# Mutating a nanobody against a cupin domain-containing protein

The target was a cupin domain-containing protein.

Target sequence: MDADVLDDGNLRLEFTTTGEDSQGQVHEMRATYRPDSALPIAHLHPQQSEHFSVLEGEMWCLVDGVETTLRAGDSIDIPAGSVHQMRNPGAENAVVTWQTRPALRTGEFHRELAVARRSGDISAVLAVVSEYSDVFVVAPQA

Starting nanobody, numbered sequentially along the chain: QVQLVESGGGLVQAEGSLRLSCLVSGDTFVINNYGWYRQAPGKQREFVARIYRDGSITYADSVRGRFTISKDNSKKTLYLQMGSLQPEDTAVYYCRLEFLGPYWGQGTQVTVSS

A model of the two together, with the target as the first chain:
């Protein structure tokens, strides 16, 4: 597996610009969401904003309680601290560009998460989430 | 390691009922979203029902009013109560756990005879 590509069969991430490449300014990926992709746990990024641009297919988004459907050509900004979830509910792949600003440890987080996911152990995934609370925080349940 | 084990499938006559169970290993049961999916021979796997971490529920239109998804946190078990079964409900039924990516069970066969 190329270190710049992470693929768990649900989501394929290609790192196109890393924090090292951008001197900490951005972590950018090209993400392919497979059909009916898993709904991520609701979360926020305490010190980072995100920008998603849809290149192909459609993406369902819930940001601070507001649902939006994005199609090719659409984009969305997610401010730091905003609780959100995104997935591909459709029958075809969805392809997006995905930028996180500033980069912080986002690249390391995704790499460690991929390793934990491959183990099949959700406790390992939770441990990674806890270790990377500077870049990923599970939203409290209402 | 998380494991999802479906049970409760079998042969049932049309208009009958079955209750499927999905036992989930591990200590993280209450934080996940869960779903039931099914795959009939020669068809793509399709969504049946989902129960969210907050307790909200969504059904596919084809099963709304006939099927009920539920969970028991103490038993770490997801359920699908299927009523008014028809031959077109014949499929392998899978449970799916969702936490930063999907985890699938191995499936249980449901066969509805006319």
């Amino acid at each position: 597996m190329d270190a710049d590509v992470l693929d768990d069969g649900n989501l394929r991430l290609e790192f196109t610009t890393t924090g090292e490449d951008s001197q900490g300014q951005v972590h950018e990926m090209r993400a392919t969401y497979r059909p009916d992709s898993a709904l991520p746990i609701a979360h926020l990024h305490p010190q980072q904003s995100e920008h998603f641009s849809v290149l192909e297919g459609e993406m369902w988004c819930l940001v601070d309680g507001v649902e939006t459907t994005l199609r090719a050509g659409d984009s969305i900004d997610i401010p730091a601290g905003s609780v959100h979830q995104m997935r591909n509910p459709g029958a075809e792949n969805a392809v997006v560009t995905w930028q996180t600003r500033p980069a912080l440890r986002t690249g390391e987080f995704h790499r460690e998460l991929a390793v934990a996911r491959r183990s099949g152990d959700i406790s390992a995934v939770l441990a990674v989430v806890s270790e990377y609370s500077d870049v990923f925080v599970v939203a409290p349940q209402a | 390691q998380v494991q999802l084990v479906e049970s409760g499938g079998g042969l049932v006559q049309a208009e009958g009922s079955l209750r499927l169970s999905c036992l989930v290993s591990g200590d993280t049961f209450v934080i996940n979203n869960y779903g039931w999916y099914r795959q009939a021979p020669g068809k793509q796997r399709e969504f049946v029902a989902r129960i969210y971490r907050d307790g909200s529920i969504t059904y596919a239109d084809s099963v709304r009013g006939r099927f009920t998804i539920s969970k028991d946190n103490s038993k770490k078990t997801l359920y699908l109560q299927m009523g008014s079964l028809q031959p077109e409900d014949t499929a392998v039924y899978y449970c799916r756990l969702e936490f930063l990516g999907p985890y699938w069970g191995q499936g249980t066969q449901v066969t509805v005879s006319s």

All structures and outcomes here were computed by a prediction model, and none was measured.

## 1. Y52I, E98D

In the starting binder, Y52 of CDR2 rested against target L39. E98 of CDR3 touched target A38 and hydrogen-bonded to the backbone of target L39.

The mutant scored above the starting design and became the template. D98 kept the glutamate's contacts, I52 only grazed target L39, and binder F99 gained a backbone-to-backbone hydrogen bond with target I41. The shorter acid may have let CDR3 settle closer to this target loop, although neither mutation was tested alone.

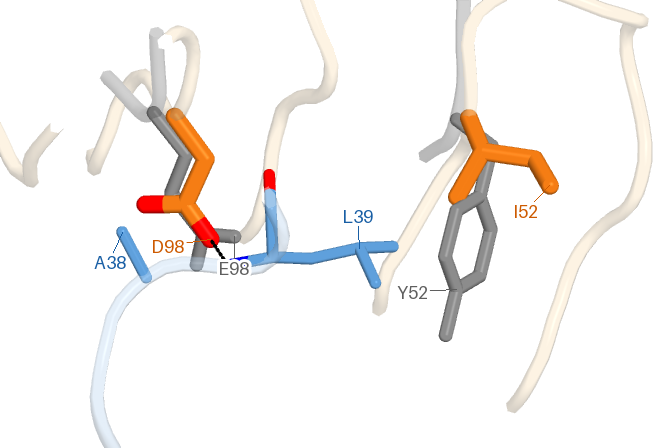
E98D and Y52I beside target A38 and L39, with old side chains gray, new ones orange and target residues blue. Here and below, any dashes link polar atoms that lie close in one sampled model; the text counts only contacts that most of the models share.

## 2. N33Y, F99I, P102S, Y103L

N33 in CDR1 hydrogen-bonded to the backbone of target L39. In CDR3, F99 contacted target I41, V125 and L126, P102 met target N10 and A38, and Y103 met target R117, G120 and I122.

The predicted loss was large, and the model could not place the binder reliably. Removing two aromatic rings and a rigid proline may have undone the fit of CDR3.

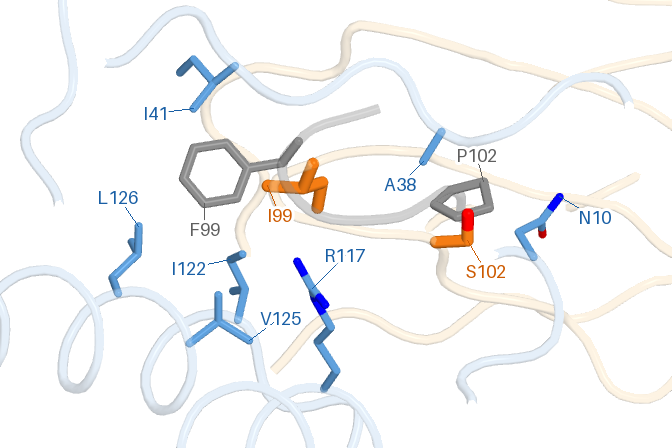
F99I and P102S among target N10, A38, I41, R117, I122, V125 and L126.

## 3. R53F, R96Y, D98N, L100I

R53 in CDR2 engaged target I41, A139 and Q141. In CDR3, R96 formed a salt bridge with target D36, D98 contacted target A38 and L39, and L100 lay against target L113 and F136.

This mutant scored far below the template and gave no dependable pose. Losing three charged, hydrogen-bonding side chains at once was a plausible cause.

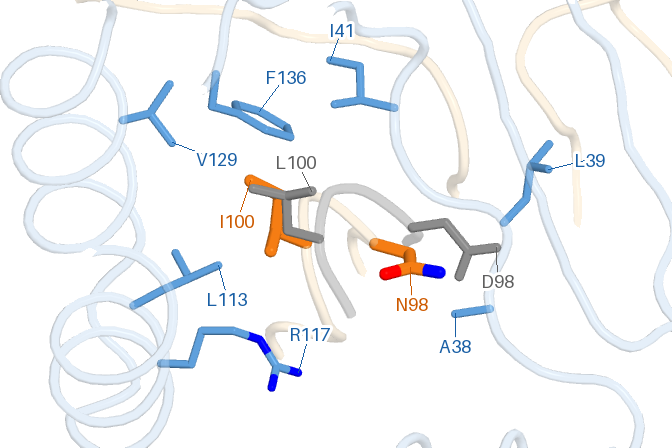
L100I and D98N with target A38, L39, L113, R117 and F136.

## 4. D98N

Here only D98, which touched target A38 and bonded to the backbone of target L39, was exchanged for its neutral amide.

A large predicted loss followed, with the binder's position uncertain. This mutation could therefore have accounted for mutant 3 by itself. Asparagine is nearly the same shape as aspartate, which suggested that the carboxylate mattered, perhaps as a stronger hydrogen-bond acceptor.

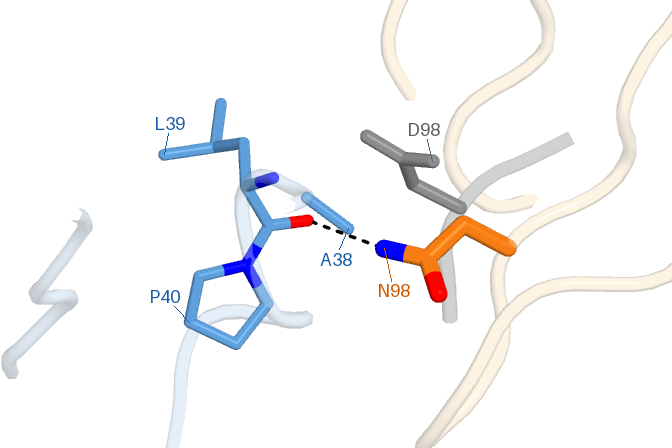
D98N next to target A38, L39 and P40.

## 5. G101Q

G101 in CDR3 made only glancing contact with target N10, A38 and R117.

The glutamine mutant was superior by the score and became the template. Q101 lay against target R117 and hydrogen-bonded to its backbone. Meanwhile binder Y103 let go of target R117, and binder L100 of target V125. The new attachment to the target helix apparently outweighed these losses.

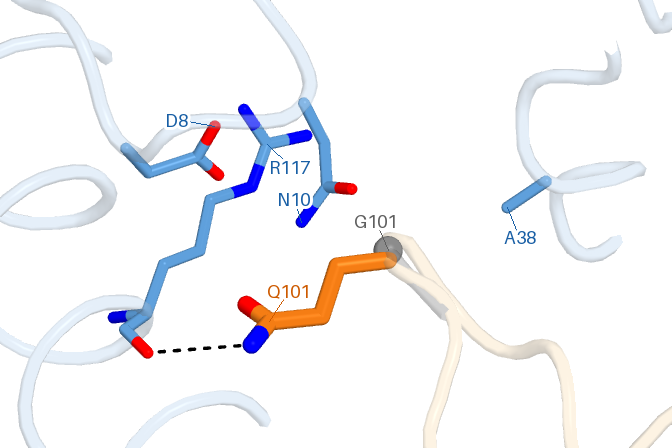
G101Q near target D8, N10, A38 and R117.

## 6. T28S, N32S, N33H, Y34F

All four mutations fell in CDR1. T28 touched target L126, N32 brushed target I122, and N33 hydrogen-bonded to the target backbone at L39 and P40. Y34 had no lasting contact.

The result was a predicted gain, and all four entered the template. S28 touched target I122, while S32 and F34 made no consistent contact. H33 kept the bond to target P40 and leaned on target L39, which also gained packing from binder I52 and lost it from binder D98. Covering this leucine with a ring may have helped, but the histidine's share was not isolated.

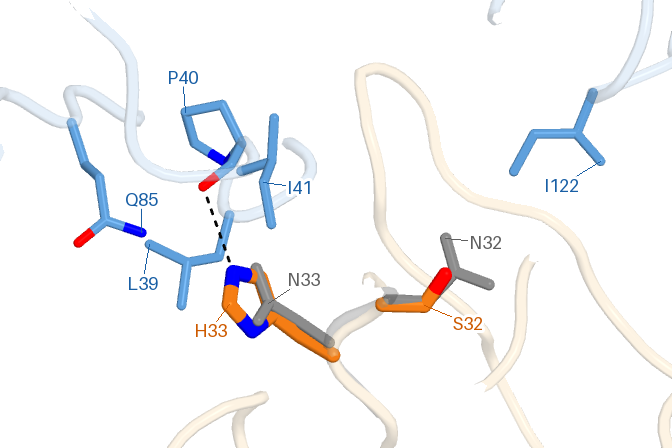
N33H and N32S with target L39, P40, I41, Q85 and I122.

## 7. H33L, D98I, L100W, Q101G

Binder H33 and D98 bonded to the target backbone at P40 and L39, respectively. L100 sat against target L113 and F136, and Q101 held target R117.

The mutant was far inferior by the score, and no trustworthy complex emerged. Three hydrogen-bonding side chains were gone, and in light of mutant 4, removing the acid may have been enough.

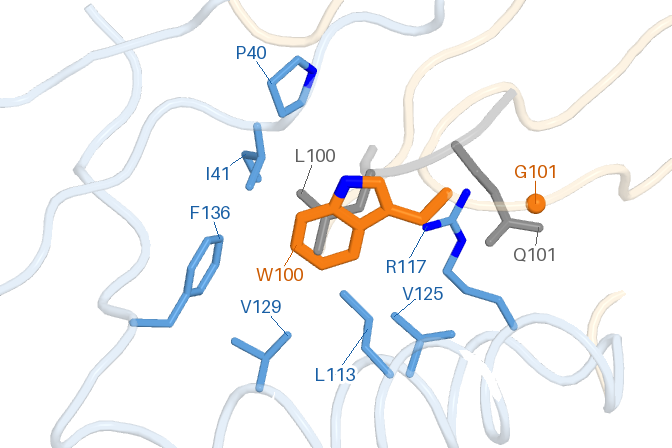
L100W and Q101G among target I41, L113, R117, V125 and F136.

## 8. D54L

D54 in CDR2 lay just within reach of target Q141.

The mutant scored below the template. L54 made fuller contact with target Q141, but binder I52 no longer packed against target L39. Giving up a hydrophobic pairing to set leucine beside a polar residue was probably a poor trade.

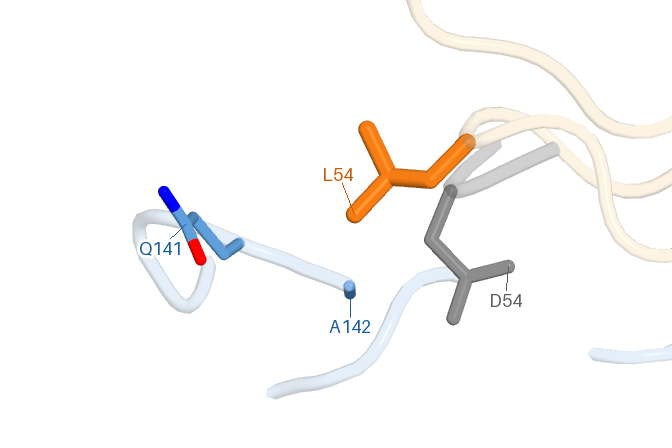
D54L beside target Q141 and A142.

## 9. D98M

Methionine replaced the CDR3 aspartate that touched target A38 and bonded to the backbone of target L39.

This brought a large predicted loss and left the binding mode unresolved. A thioether accepts hydrogen bonds poorly, so the result fitted the inferred need for a carboxylate.

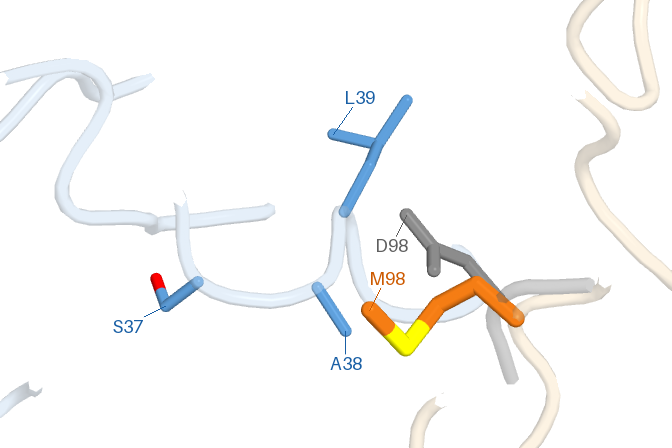
D98M overlaid on the template's pose, with target S37, A38 and L39.

## 10. V30P, I31F, R50K, L97P

In CDR1, V30 skimmed target Q141, and I31 target I41 and L126. R50 in CDR2 sat near the similarly charged target R87, and L97 in CDR3 grazed target I122.

The mutant fell far below the template, without a reliable placement. Such light contacts did not explain the loss; the prolines may have distorted the binder's backbone.

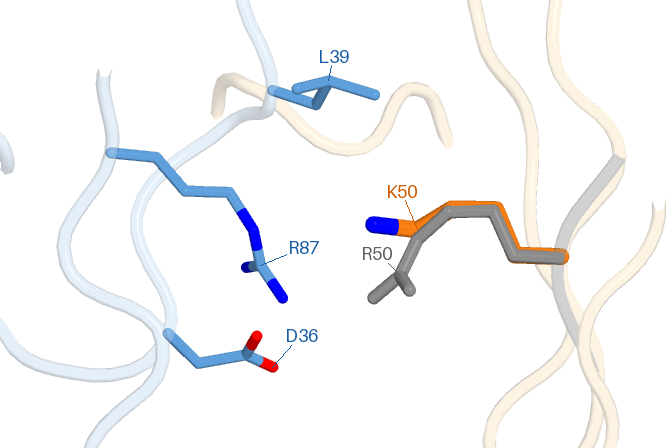
R50K overlaid on the template's pose, with target D36, L39 and R87.

## 11. I52V, R53L, R96Y, D98E

Binder I52 touched target L39, and R53 reached target I41, A139 and Q141. R96 bonded to target D36 and S37, while D98 met target A38 and L39.

The predicted loss was large, and the docking was uncertain. Glutamate at binder position 98 had made the same contacts in the starting design, so the missing arginines were the likelier cause.

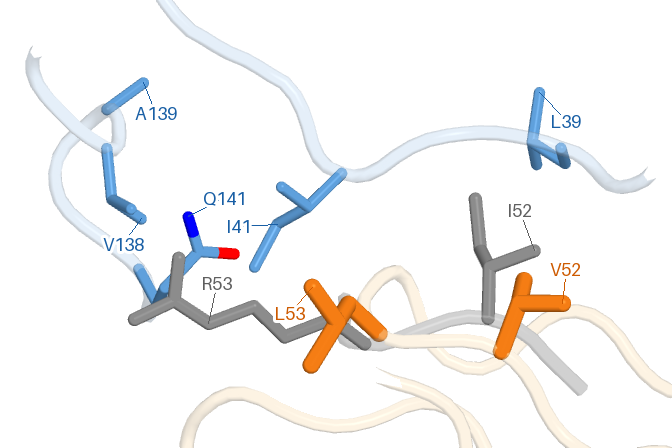
R53L and I52V with target L39, I41, V138, A139 and Q141.

## 12. Y103T

Y103, at the end of CDR3, lay across target G120 and I122.

Threonine scored far below tyrosine. T103 scarcely reached target I122, and packing was also lost between binder F99 and target I122 and between binder I52 and target L39. The large ring seemed both to cover this nonpolar patch and to steady the wider interface.

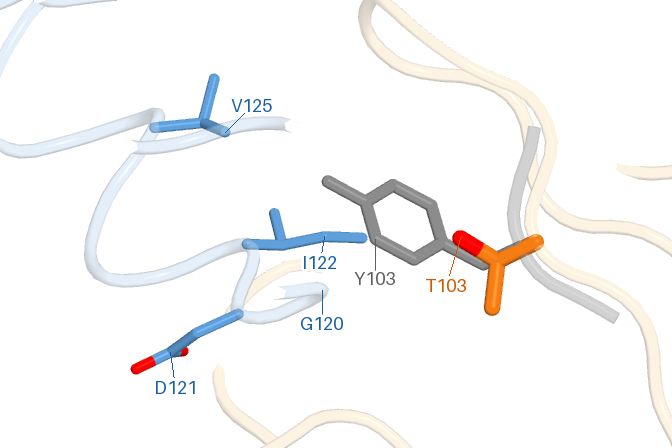
Y103T against target G120, D121, I122 and V125.

## 13. I31M, R53K, R96N, Y103F

Binder I31 lightly touched target I41 and L126. R53 hydrogen-bonded to target A139 and Q141, R96 paired with target D36, and Y103 covered target G120 and I122.

By the score the mutant was far inferior, and its pose could not be trusted. Phenylalanine kept the ring and lysine the charge, but asparagine could not form a salt bridge. That made R96N a suspect, though an unproven one.

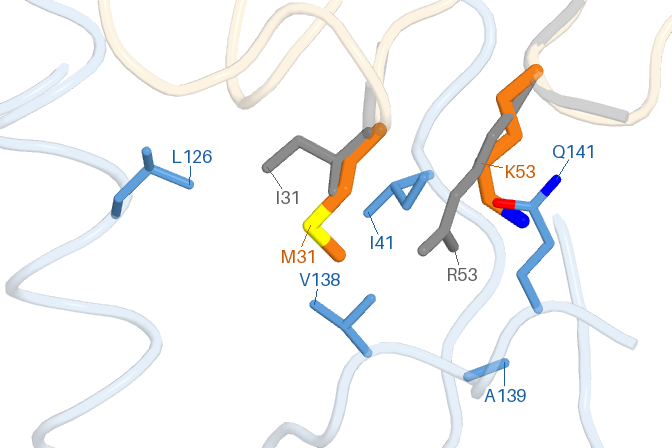
R53K and I31M overlaid on the template's pose, with target I41, L126, V138, A139 and Q141.

## 14. S28T, R50Y, Q101P, Y103W

Binder S28 touched target I122, R50 neighbored target R87, Q101 bonded to target R117, and Y103 rested on target G120 and I122.

A large predicted loss resulted, with no well-defined complex. T28 had been tolerated in earlier templates, so a CDR3 constrained by proline or crowding by the new rings seemed more likely explanations.

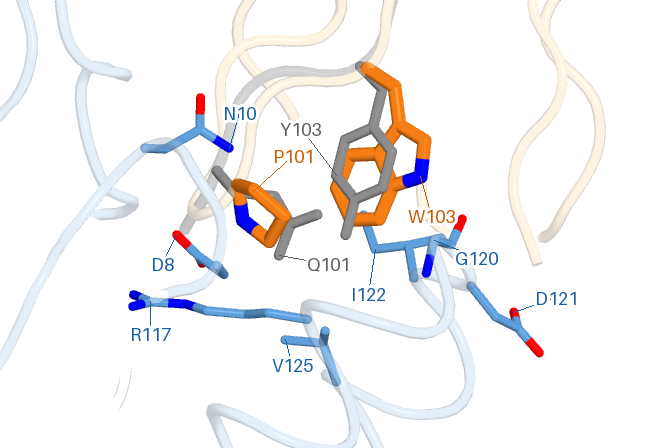
Q101P and Y103W overlaid on the template's pose, with target N10, R117, G120 and I122.

## 15. S28L

S28 in CDR1 contacted the target helix at I122.

The leucine mutant was inferior by the score, even though L28 reached both I122 and L126 of the target. The contacts did not explain this, and added hydrophobic packing was evidently no guarantee of a gain.

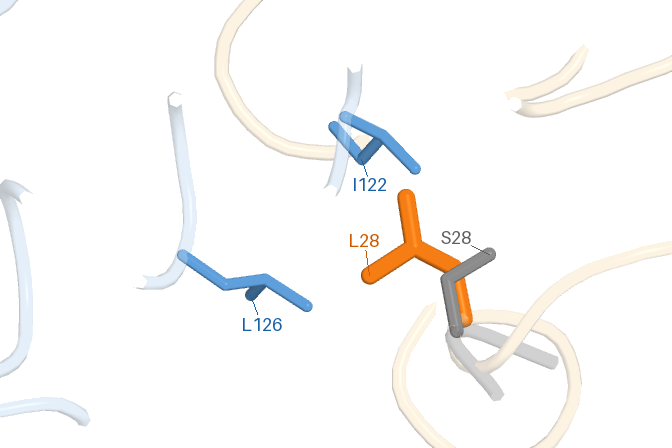
S28L beside target I122 and L126.

## 16. S28L, I52M

In the template, S28 touched target I122 and I52 touched target L39.

The pair scored far below the template. L28 again reached target I122 and L126, M52 still met target L39, and binder P102 picked up target A38, but binder H33 lost its bond to target P40. The drop exceeded that of S28L alone, implicating I52M in this background. The flexible methionine may have unsettled H33, which shared target L39 with it.

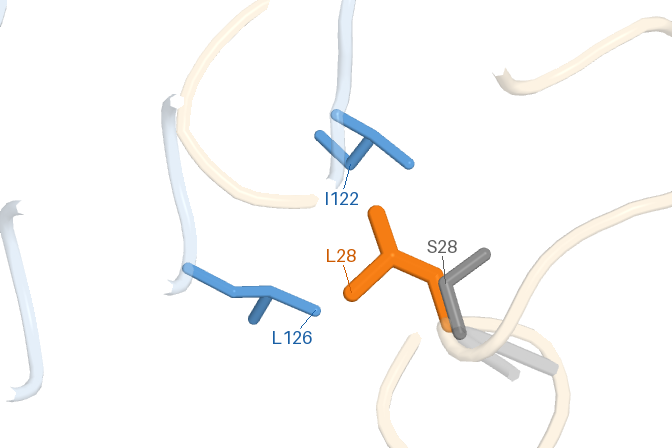
S28L in the double mutant, with target I122 and L126.

## 17. I31F, D98T, L100V, P102H

Binder I31 grazed target I41 and L126. In CDR3, D98 engaged target A38 and L39, L100 met target L113, R117 and F136, and P102 touched target N10.

The predicted loss was large, and the binder had no credible placement. Removing the acid may again have sufficed, leaving the other mutations impossible to judge.

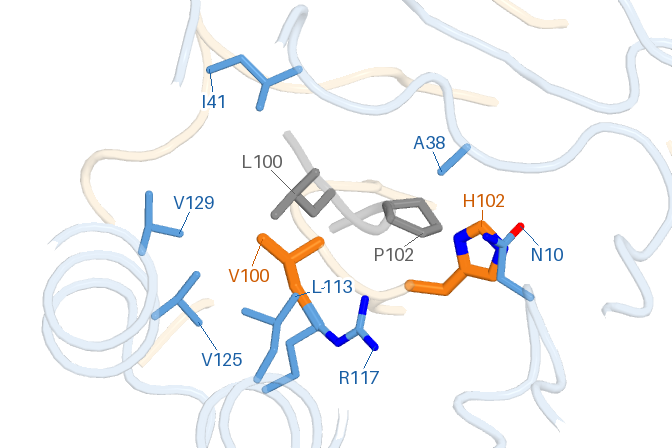
L100V and P102H among target N10, A38, L113, R117 and V125.

## The resulting design and what the predictions favored

Mutant 6 was the best overall and scored far above the start, with a confidently predicted interface. It carried T28S, N32S, N33H, Y34F, Y52I, E98D and G101Q.

Final sequence: QVQLVESGGGLVQAEGSLRLSCLVSGDSFVISHFGWYRQAPGKQREFVARIIRDGSITYADSVRGRFTISKDNSKKTLYLQMGSLQPEDTAVYYCRLDFLQPYWGQGTQVTVSS

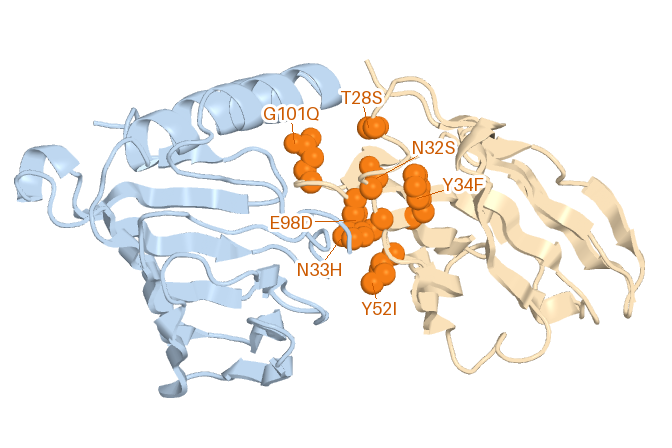
The whole complex, with the target pale blue, the binder pale orange and side chains that differ from the start as orange spheres.

Along the target loop from D36 to I41, the predictions favored hydrogen bonds backed by modest packing. The clearest preference was for an acid at binder position 98, aspartate in the best design. Binder H33 and I52 covered target L39, Y37 and R96 held target D36, and R53 linked target I41 with A139 and Q141. Every mutant lacking R53 or R96 scored far lower, though neither was changed alone.

On the target's helical surface, the predictions favored a large side chain at binder position 103, where tyrosine covered target G120 and I122, and glutamine over glycine at 101 to reach target R117. The hydrophobic binder residues F99 and L100 covered target I41, L113, I122, V125, L126 and F136, but were only varied in combinations.

The predictions argued against neutralizing binder D98, shrinking Y103 to threonine, placing leucine at 28 or 54, and adding methionine at 52 alongside L28. New hydrophobic contacts at the margins counted for less than keeping the central hydrogen bonds and aromatic packing intact.